# Nanobody mutations at an interface with a 2'-5' RNA ligase

The target was a 2'-5' RNA ligase from Caulobacteraceae, possibly a single domain of it.

Target sequence: MQSLFDFSEAQTIERLFVGLMLPVAQAGQAAEVRRRSQDLYGLRPGAGEVRTDRLHITLIHVGDYAGSIRADVAATVSEAIAETERPSFVVSFDRVGSFGGAPGKHPHVLLGEAALEALKAYRRELWDAVHRRLRKTLSNPQFNPHVTLMYGDARLPDREIAPISWRATEVELIHSEVGRSTYHTLGRWPLV

Starting nanobody, numbered sequentially like the target: QVKLEESGGGLVQAGGSLRLSCAASERHSNIPFMAWFRQAPGAEREFVAVILLKKGLTYYADSVKGRFTISRDNAKVTVYLQMNNLKREDTAVYFCAVGSENGFFFGESKYKYWGQGTQVTVSS

All structures and binding outcomes described here were computed predictions, not measurements.

## The CDR3 loop

The first mutant changed G to L at position 107 of the nanobody, where glycine had made no lasting contact with the target. Modelled in complex, this variant was seemingly a far weaker binder than the starting design. It could not be placed reliably on the target, so no contacts were available to explain the loss. The starting sequence remained the working design.

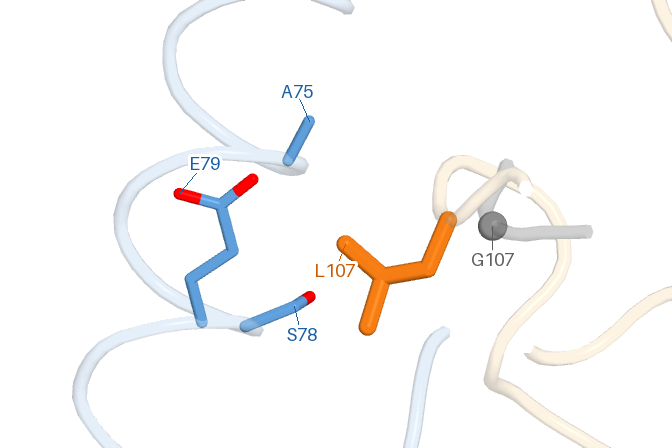
G to L at position 107 near target A75, S78 and E79, with the old side chain in gray, the new one in orange and target residues in blue. In every panel, a dashed line is a polar contact in that particular model; some don't hold up in repeat predictions, and the text doesn't count them.

Next came F to K at position 104. The phenylalanine had rested against target A74, A75, S78, L173, L186 and W189. The mutation pushed predicted binding sharply downward and was dropped. The binding arrangement was again uncertain, but a long, charged side chain probably suited this largely nonpolar patch poorly.

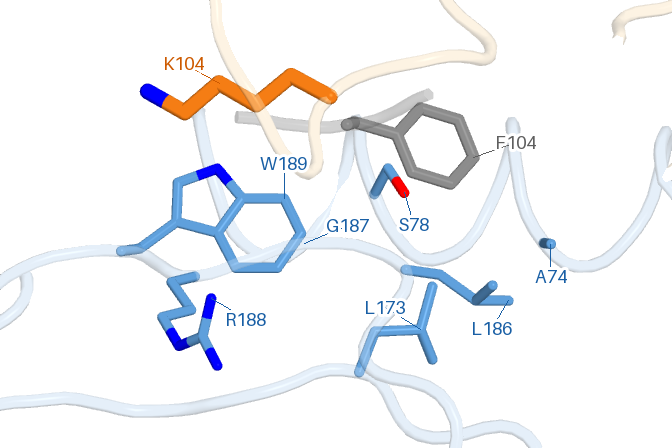
F to K at position 104, with target A74, S78, L173, L186 and W189.

F to S at position 104 removed the same ring from the same patch. This mutant was predicted to be a stronger hit and became the working design. Serine hydrogen-bonded to target S78 and lay against W189. Nanobody G103 gained a backbone-to-backbone hydrogen bond with target R188, while nanobody F106 traded contact with target I69 for L186. A small polar residue may have let the loop settle closer to the target's strand.

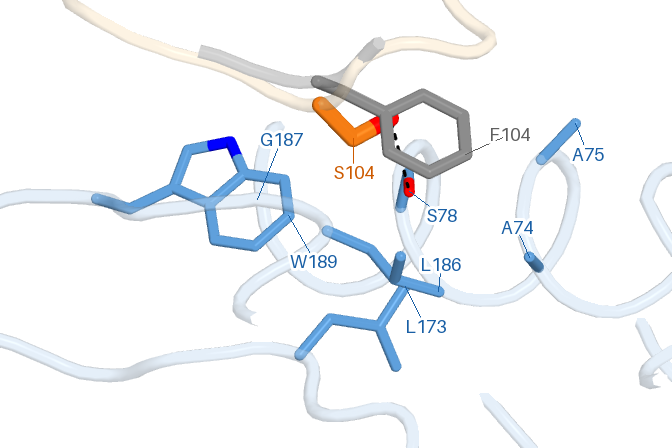
F to S at position 104, with target A74, A75, S78, L186 and W189.

N to W at position 102 replaced an asparagine that only grazed target R188 and P190. The modelled variant appeared to be a much stronger binder and was carried forward. Tryptophan lay against target E170, R188, W189 and P190, and nanobody E101 gained a salt bridge to target R188. The broad indole ring probably covered surface that asparagine had left exposed.

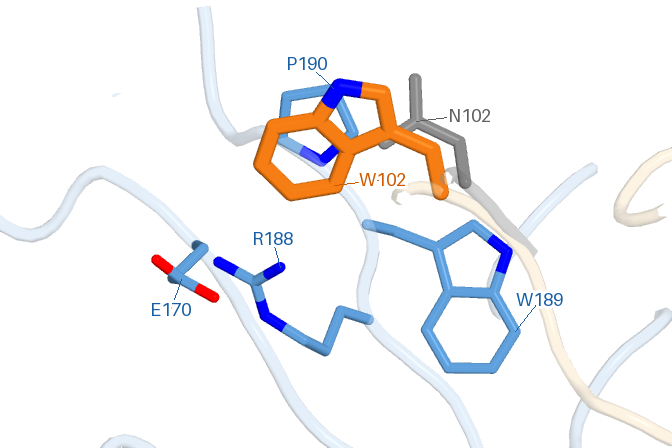
N to W at position 102, with target E170, R188, W189 and P190.

S to A at position 104 removed the hydroxyl that bonded to target S78, from a residue that also touched W189. Predicted binding went down, and serine stayed. Alanine kept the W189 contact but could not form the hydrogen bond, suggesting that serine offered more than small size.

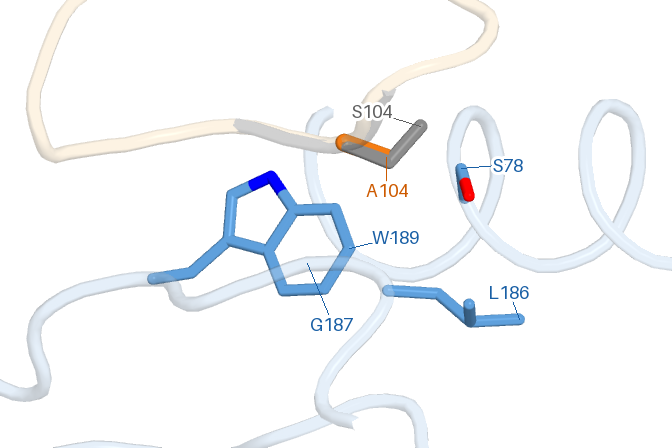
S to A at position 104, with target S78, L186, G187 and W189.

E to D at position 101 shortened the side chain that formed the salt bridge with target R188. The mutant was a weaker predicted hit than the working design and was set aside. Only a hydrogen bond involving backbone linked aspartate to R188. Its shorter reach may have suited the site less well, though the lost bridge was not necessarily the cause.

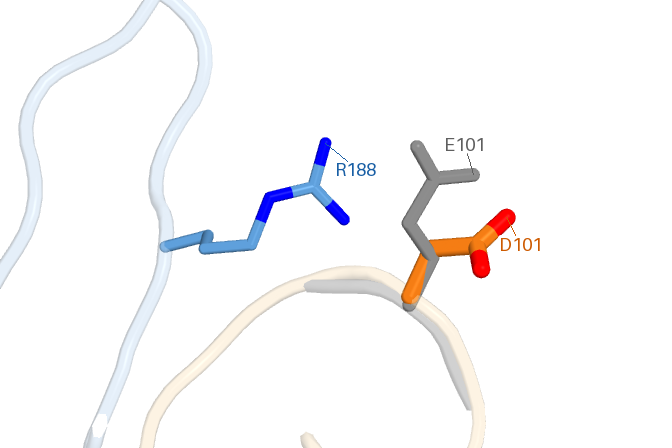
E to D at position 101, with target R188.

G to L at position 107 was then tried again, now alongside nanobody W102 and S104, with the glycine still making no persistent contact. In the modelled complex this variant was seemingly the stronger binder, and it became the working design. Leucine nestled against A75, S78 and E79 on the target's helix. Nanobody D62 gained a hydrogen bond to the backbone of target A71, and nanobody E101 leaned on target R188.

The same mutation had thus given opposite outcomes in two backgrounds. The intervening changes had probably repositioned the loop so that leucine could fit, although neither was tested alone with it. A rejected mutation could be worth revisiting once its neighbors had changed.

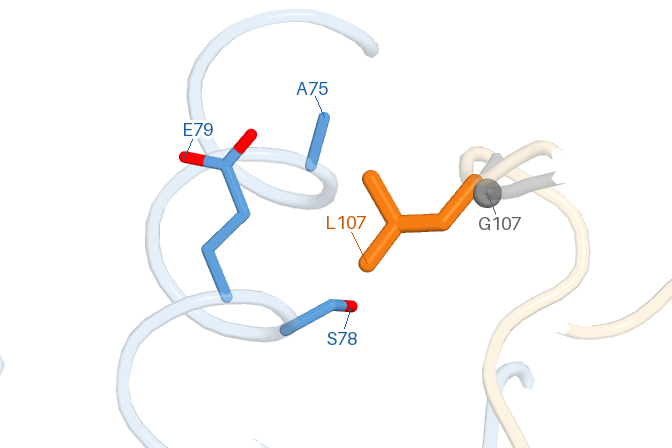
G to L at position 107 in the W102 and S104 background, with target A75, S78 and E79.

F to L at position 106 replaced a ring that touched target A71, A74, A75 and L186. This drove predicted binding steeply downward, so phenylalanine was retained. Leucine reached only A74 and A75. Nanobody D62 also exchanged its hydrogen bonds to the target's A71 and D72 backbone for a salt bridge with R70. The larger ring was probably needed to span the gap between helix and strand.

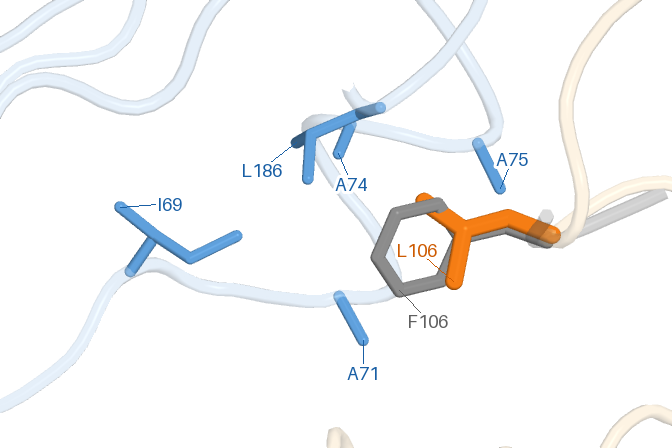
F to L at position 106, with target I69, A71, A74, A75 and L186.

## The CDR2 edge

L to K at position 57 altered a residue that lay against target H184. The mutant was predicted to be comparable to the working design and was not adopted. Lysine kept the H184 contact and added a salt bridge to target E177. The cost of taking both charges out of water may have offset their attraction.

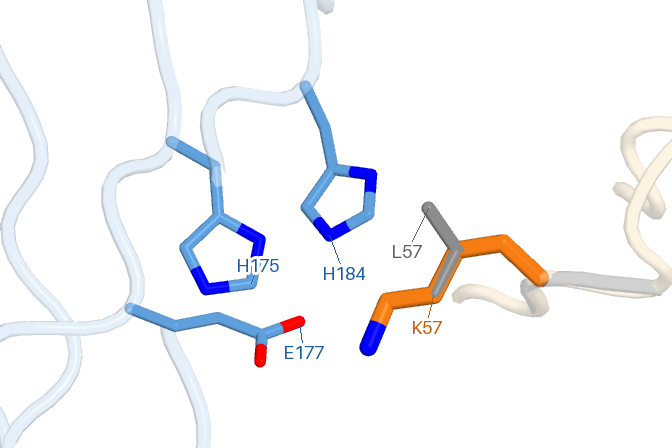
L to K at position 57, with target H175, E177 and H184.

T to A at position 58 trimmed a residue with no regular target contact. The modelled variant seemed no different as a binder, and threonine stayed. Alanine made no regular contact either, consistent with a side chain outside the interface.

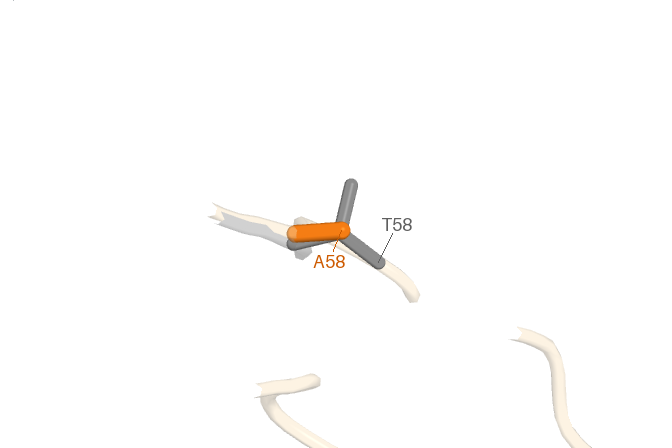
T to A at position 58, with no target residue close enough to be drawn.

## CDR3 along the target's strand

G to A at position 103 added a methyl group where the nanobody backbone hydrogen-bonded to that of target R188. Predicted binding fell a long way, and the mutation was discarded. The bond disappeared, and alanine merely brushed target L186, G187 and R188. Nanobody L107 lost target A75, and nanobody D62 again swapped its backbone bonds for target R70. Glycine probably allowed a close approach or backbone shape that a side chain prevented.

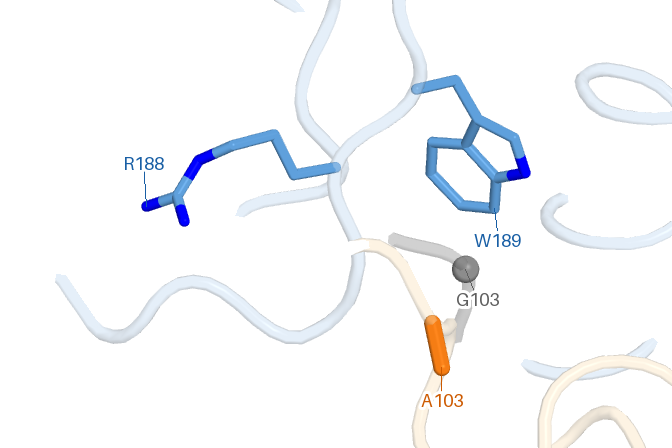
G to A at position 103, with target R188 and W189.

E to Y at position 101 replaced the glutamate that both leaned on target R188 and paired with its charge. The result was a comparable predicted hit, so the working design was unchanged. Tyrosine lay against R188 and hydrogen-bonded to it and to target E170, perhaps making up for the salt bridge.

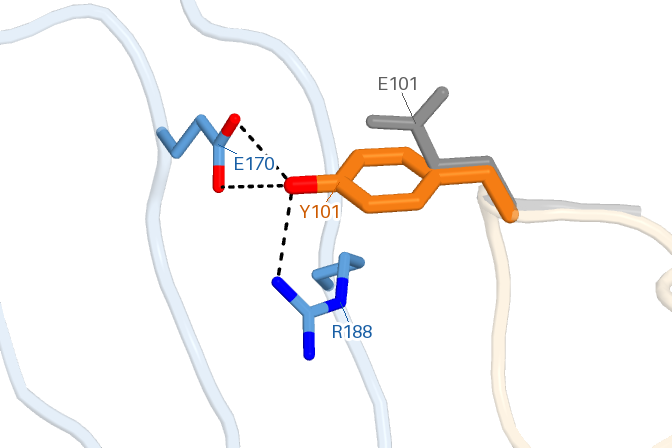
E to Y at position 101, with target E170 and R188.

E to Q at position 101 kept the length of that R188 partner but removed its charge. In the model this variant also seemed to bind about as well, and glutamate was kept. Glutamine made only glancing contact with target R188. The salt bridge therefore appeared dispensable in this design, and the contacts left aspartate's earlier loss only partly explained.

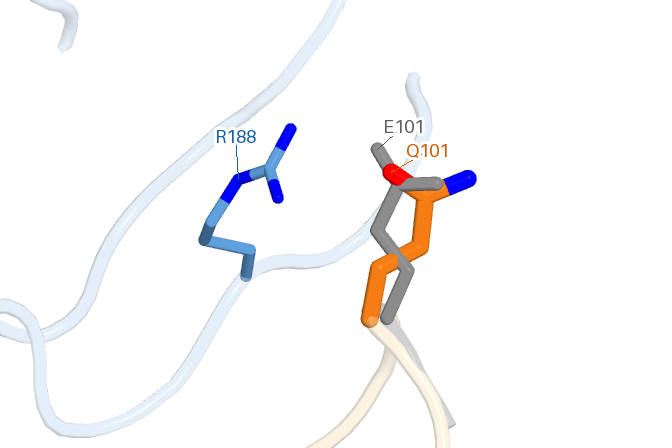
E to Q at position 101, with target R188.

G to M at position 103 put a long, flexible side chain at the site of the backbone bond to target R188. It sent predicted binding far downward and was rejected. Methionine scarcely reached target L186, the R188 bond was gone, and nanobody D62 lost its bonds to the target's A71 and D72 backbone. Together with alanine, this suggested little tolerance for a side chain here.

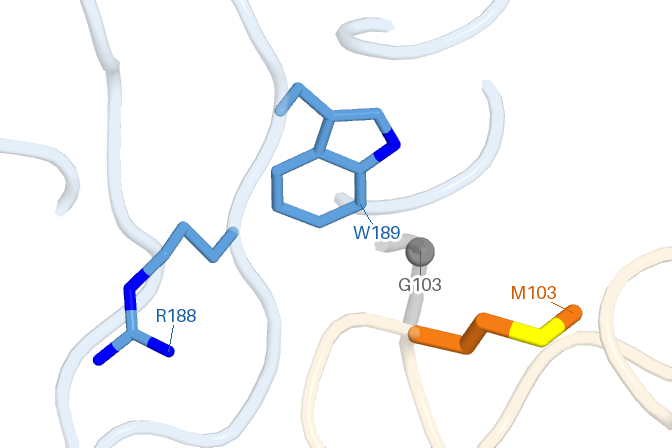
G to M at position 103, with target R188 and W189.

## CDR3 facing the target's helix

L to F at position 107 enlarged the residue resting on target A75, S78 and E79. The mutant was a much weaker predicted hit, and leucine remained. Phenylalanine touched the same residues, so those contacts did not explain the drop. Nanobody D62 did lose its bonds to the target's A71 and D72 backbone, hinting that the rigid ring had shifted the whole nanobody.

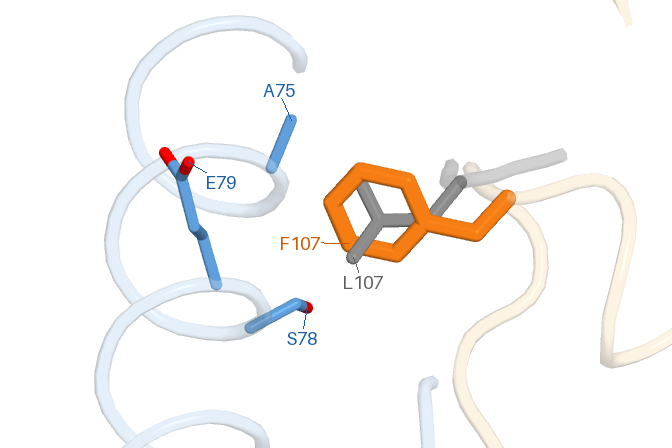
L to F at position 107, with target A75, S78 and E79.

S to T at position 104 added a methyl group to the residue that bonded to target S78 and touched W189. The modelled variant was seemingly a weaker binder and was not kept. Threonine preserved both interactions, pressed against S78 and added a hydrogen bond to the backbone of target L186, but nanobody D62 lost its bond to target A71. Despite the extra local contacts, the branched side chain may have crowded the site.

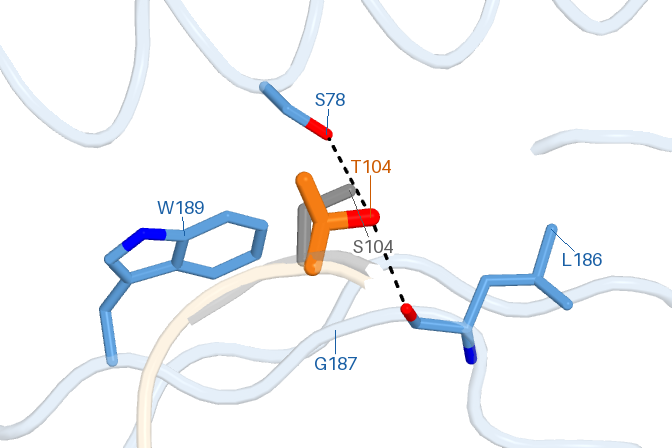
S to T at position 104, with target S78, L186, G187 and W189.

## The CDR2 tyrosine

Y to L at position 59 replaced a ring that lay against target I69, H175 and L186 and hydrogen-bonded to H175. Predicted binding moved downward, so tyrosine stayed. Leucine retained only L186. Nanobody L107 lost target A75, while nanobody D62 gained side contact with target A71. Tyrosine's reach and hydroxyl both plausibly helped, but this mutant could not separate them.

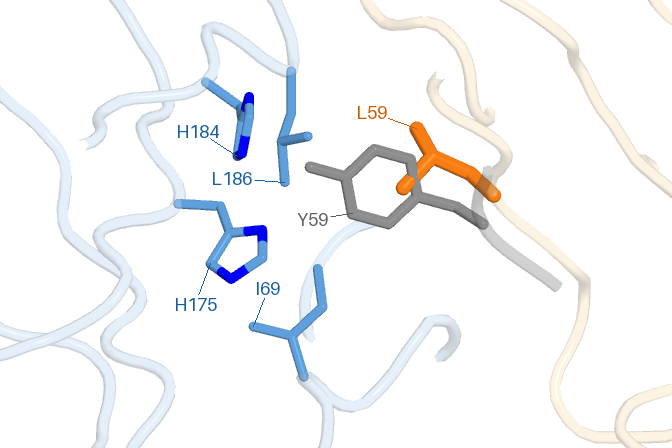
Y to L at position 59, with target I69, H175, H184 and L186.

## The whole interface

The best design combined N to W at position 102, F to S at position 104 and G to L at position 107. It was predicted to bind far better than the starting nanobody, with a confidently modelled interface.

Final sequence: QVKLEESGGGLVQAGGSLRLSCAASERHSNIPFMAWFRQAPGAEREFVAVILLKKGLTYYADSVKGRFTISRDNAKVTVYLQMNNLKREDTAVYFCAVGSEWGSFFLESKYKYWGQGTQVTVSS

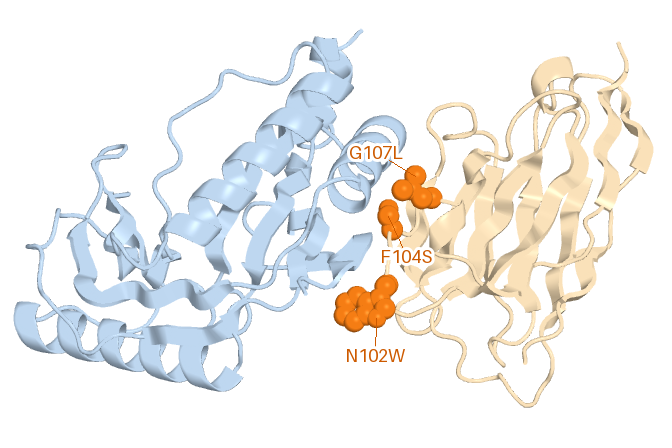
The final complex, with the target in pale blue, the nanobody in pale orange and side chains differing from the start as orange spheres.

The predictions favored a CDR3 that bridged the target's helix and strand. On the strand side, they favored a broad aromatic at nanobody position 102, covering target E170 and R188 to P190, and glycine at 103. Nanobody G103 and F105 made backbone hydrogen bonds to target R188 and L186, respectively. Position 104 did best with a small, unbranched hydroxyl side chain facing target S78, and 106 with a ring spanning target A71, A74, A75 and L186. With W102 and S104 in place, leucine at 107 suited the helix.

Outside CDR3, the predictions favored tyrosine at nanobody position 59, against target I69, H175 and L186. Framework D62 and K65 added hydrogen bonds along target S68 to D72, though neither was mutated. Nanobody positions 57 and 58 tolerated the changes tried, and 101 accepted tyrosine or glutamine.

The predictions disfavored side chains at nanobody position 103, extra bulk or positive charge at 104, phenylalanine at 107, aspartate at 101 and leucine in place of the rings at 59 and 106. Overall, they rewarded a close fit across the loop more consistently than an extra salt bridge or hydrogen bond.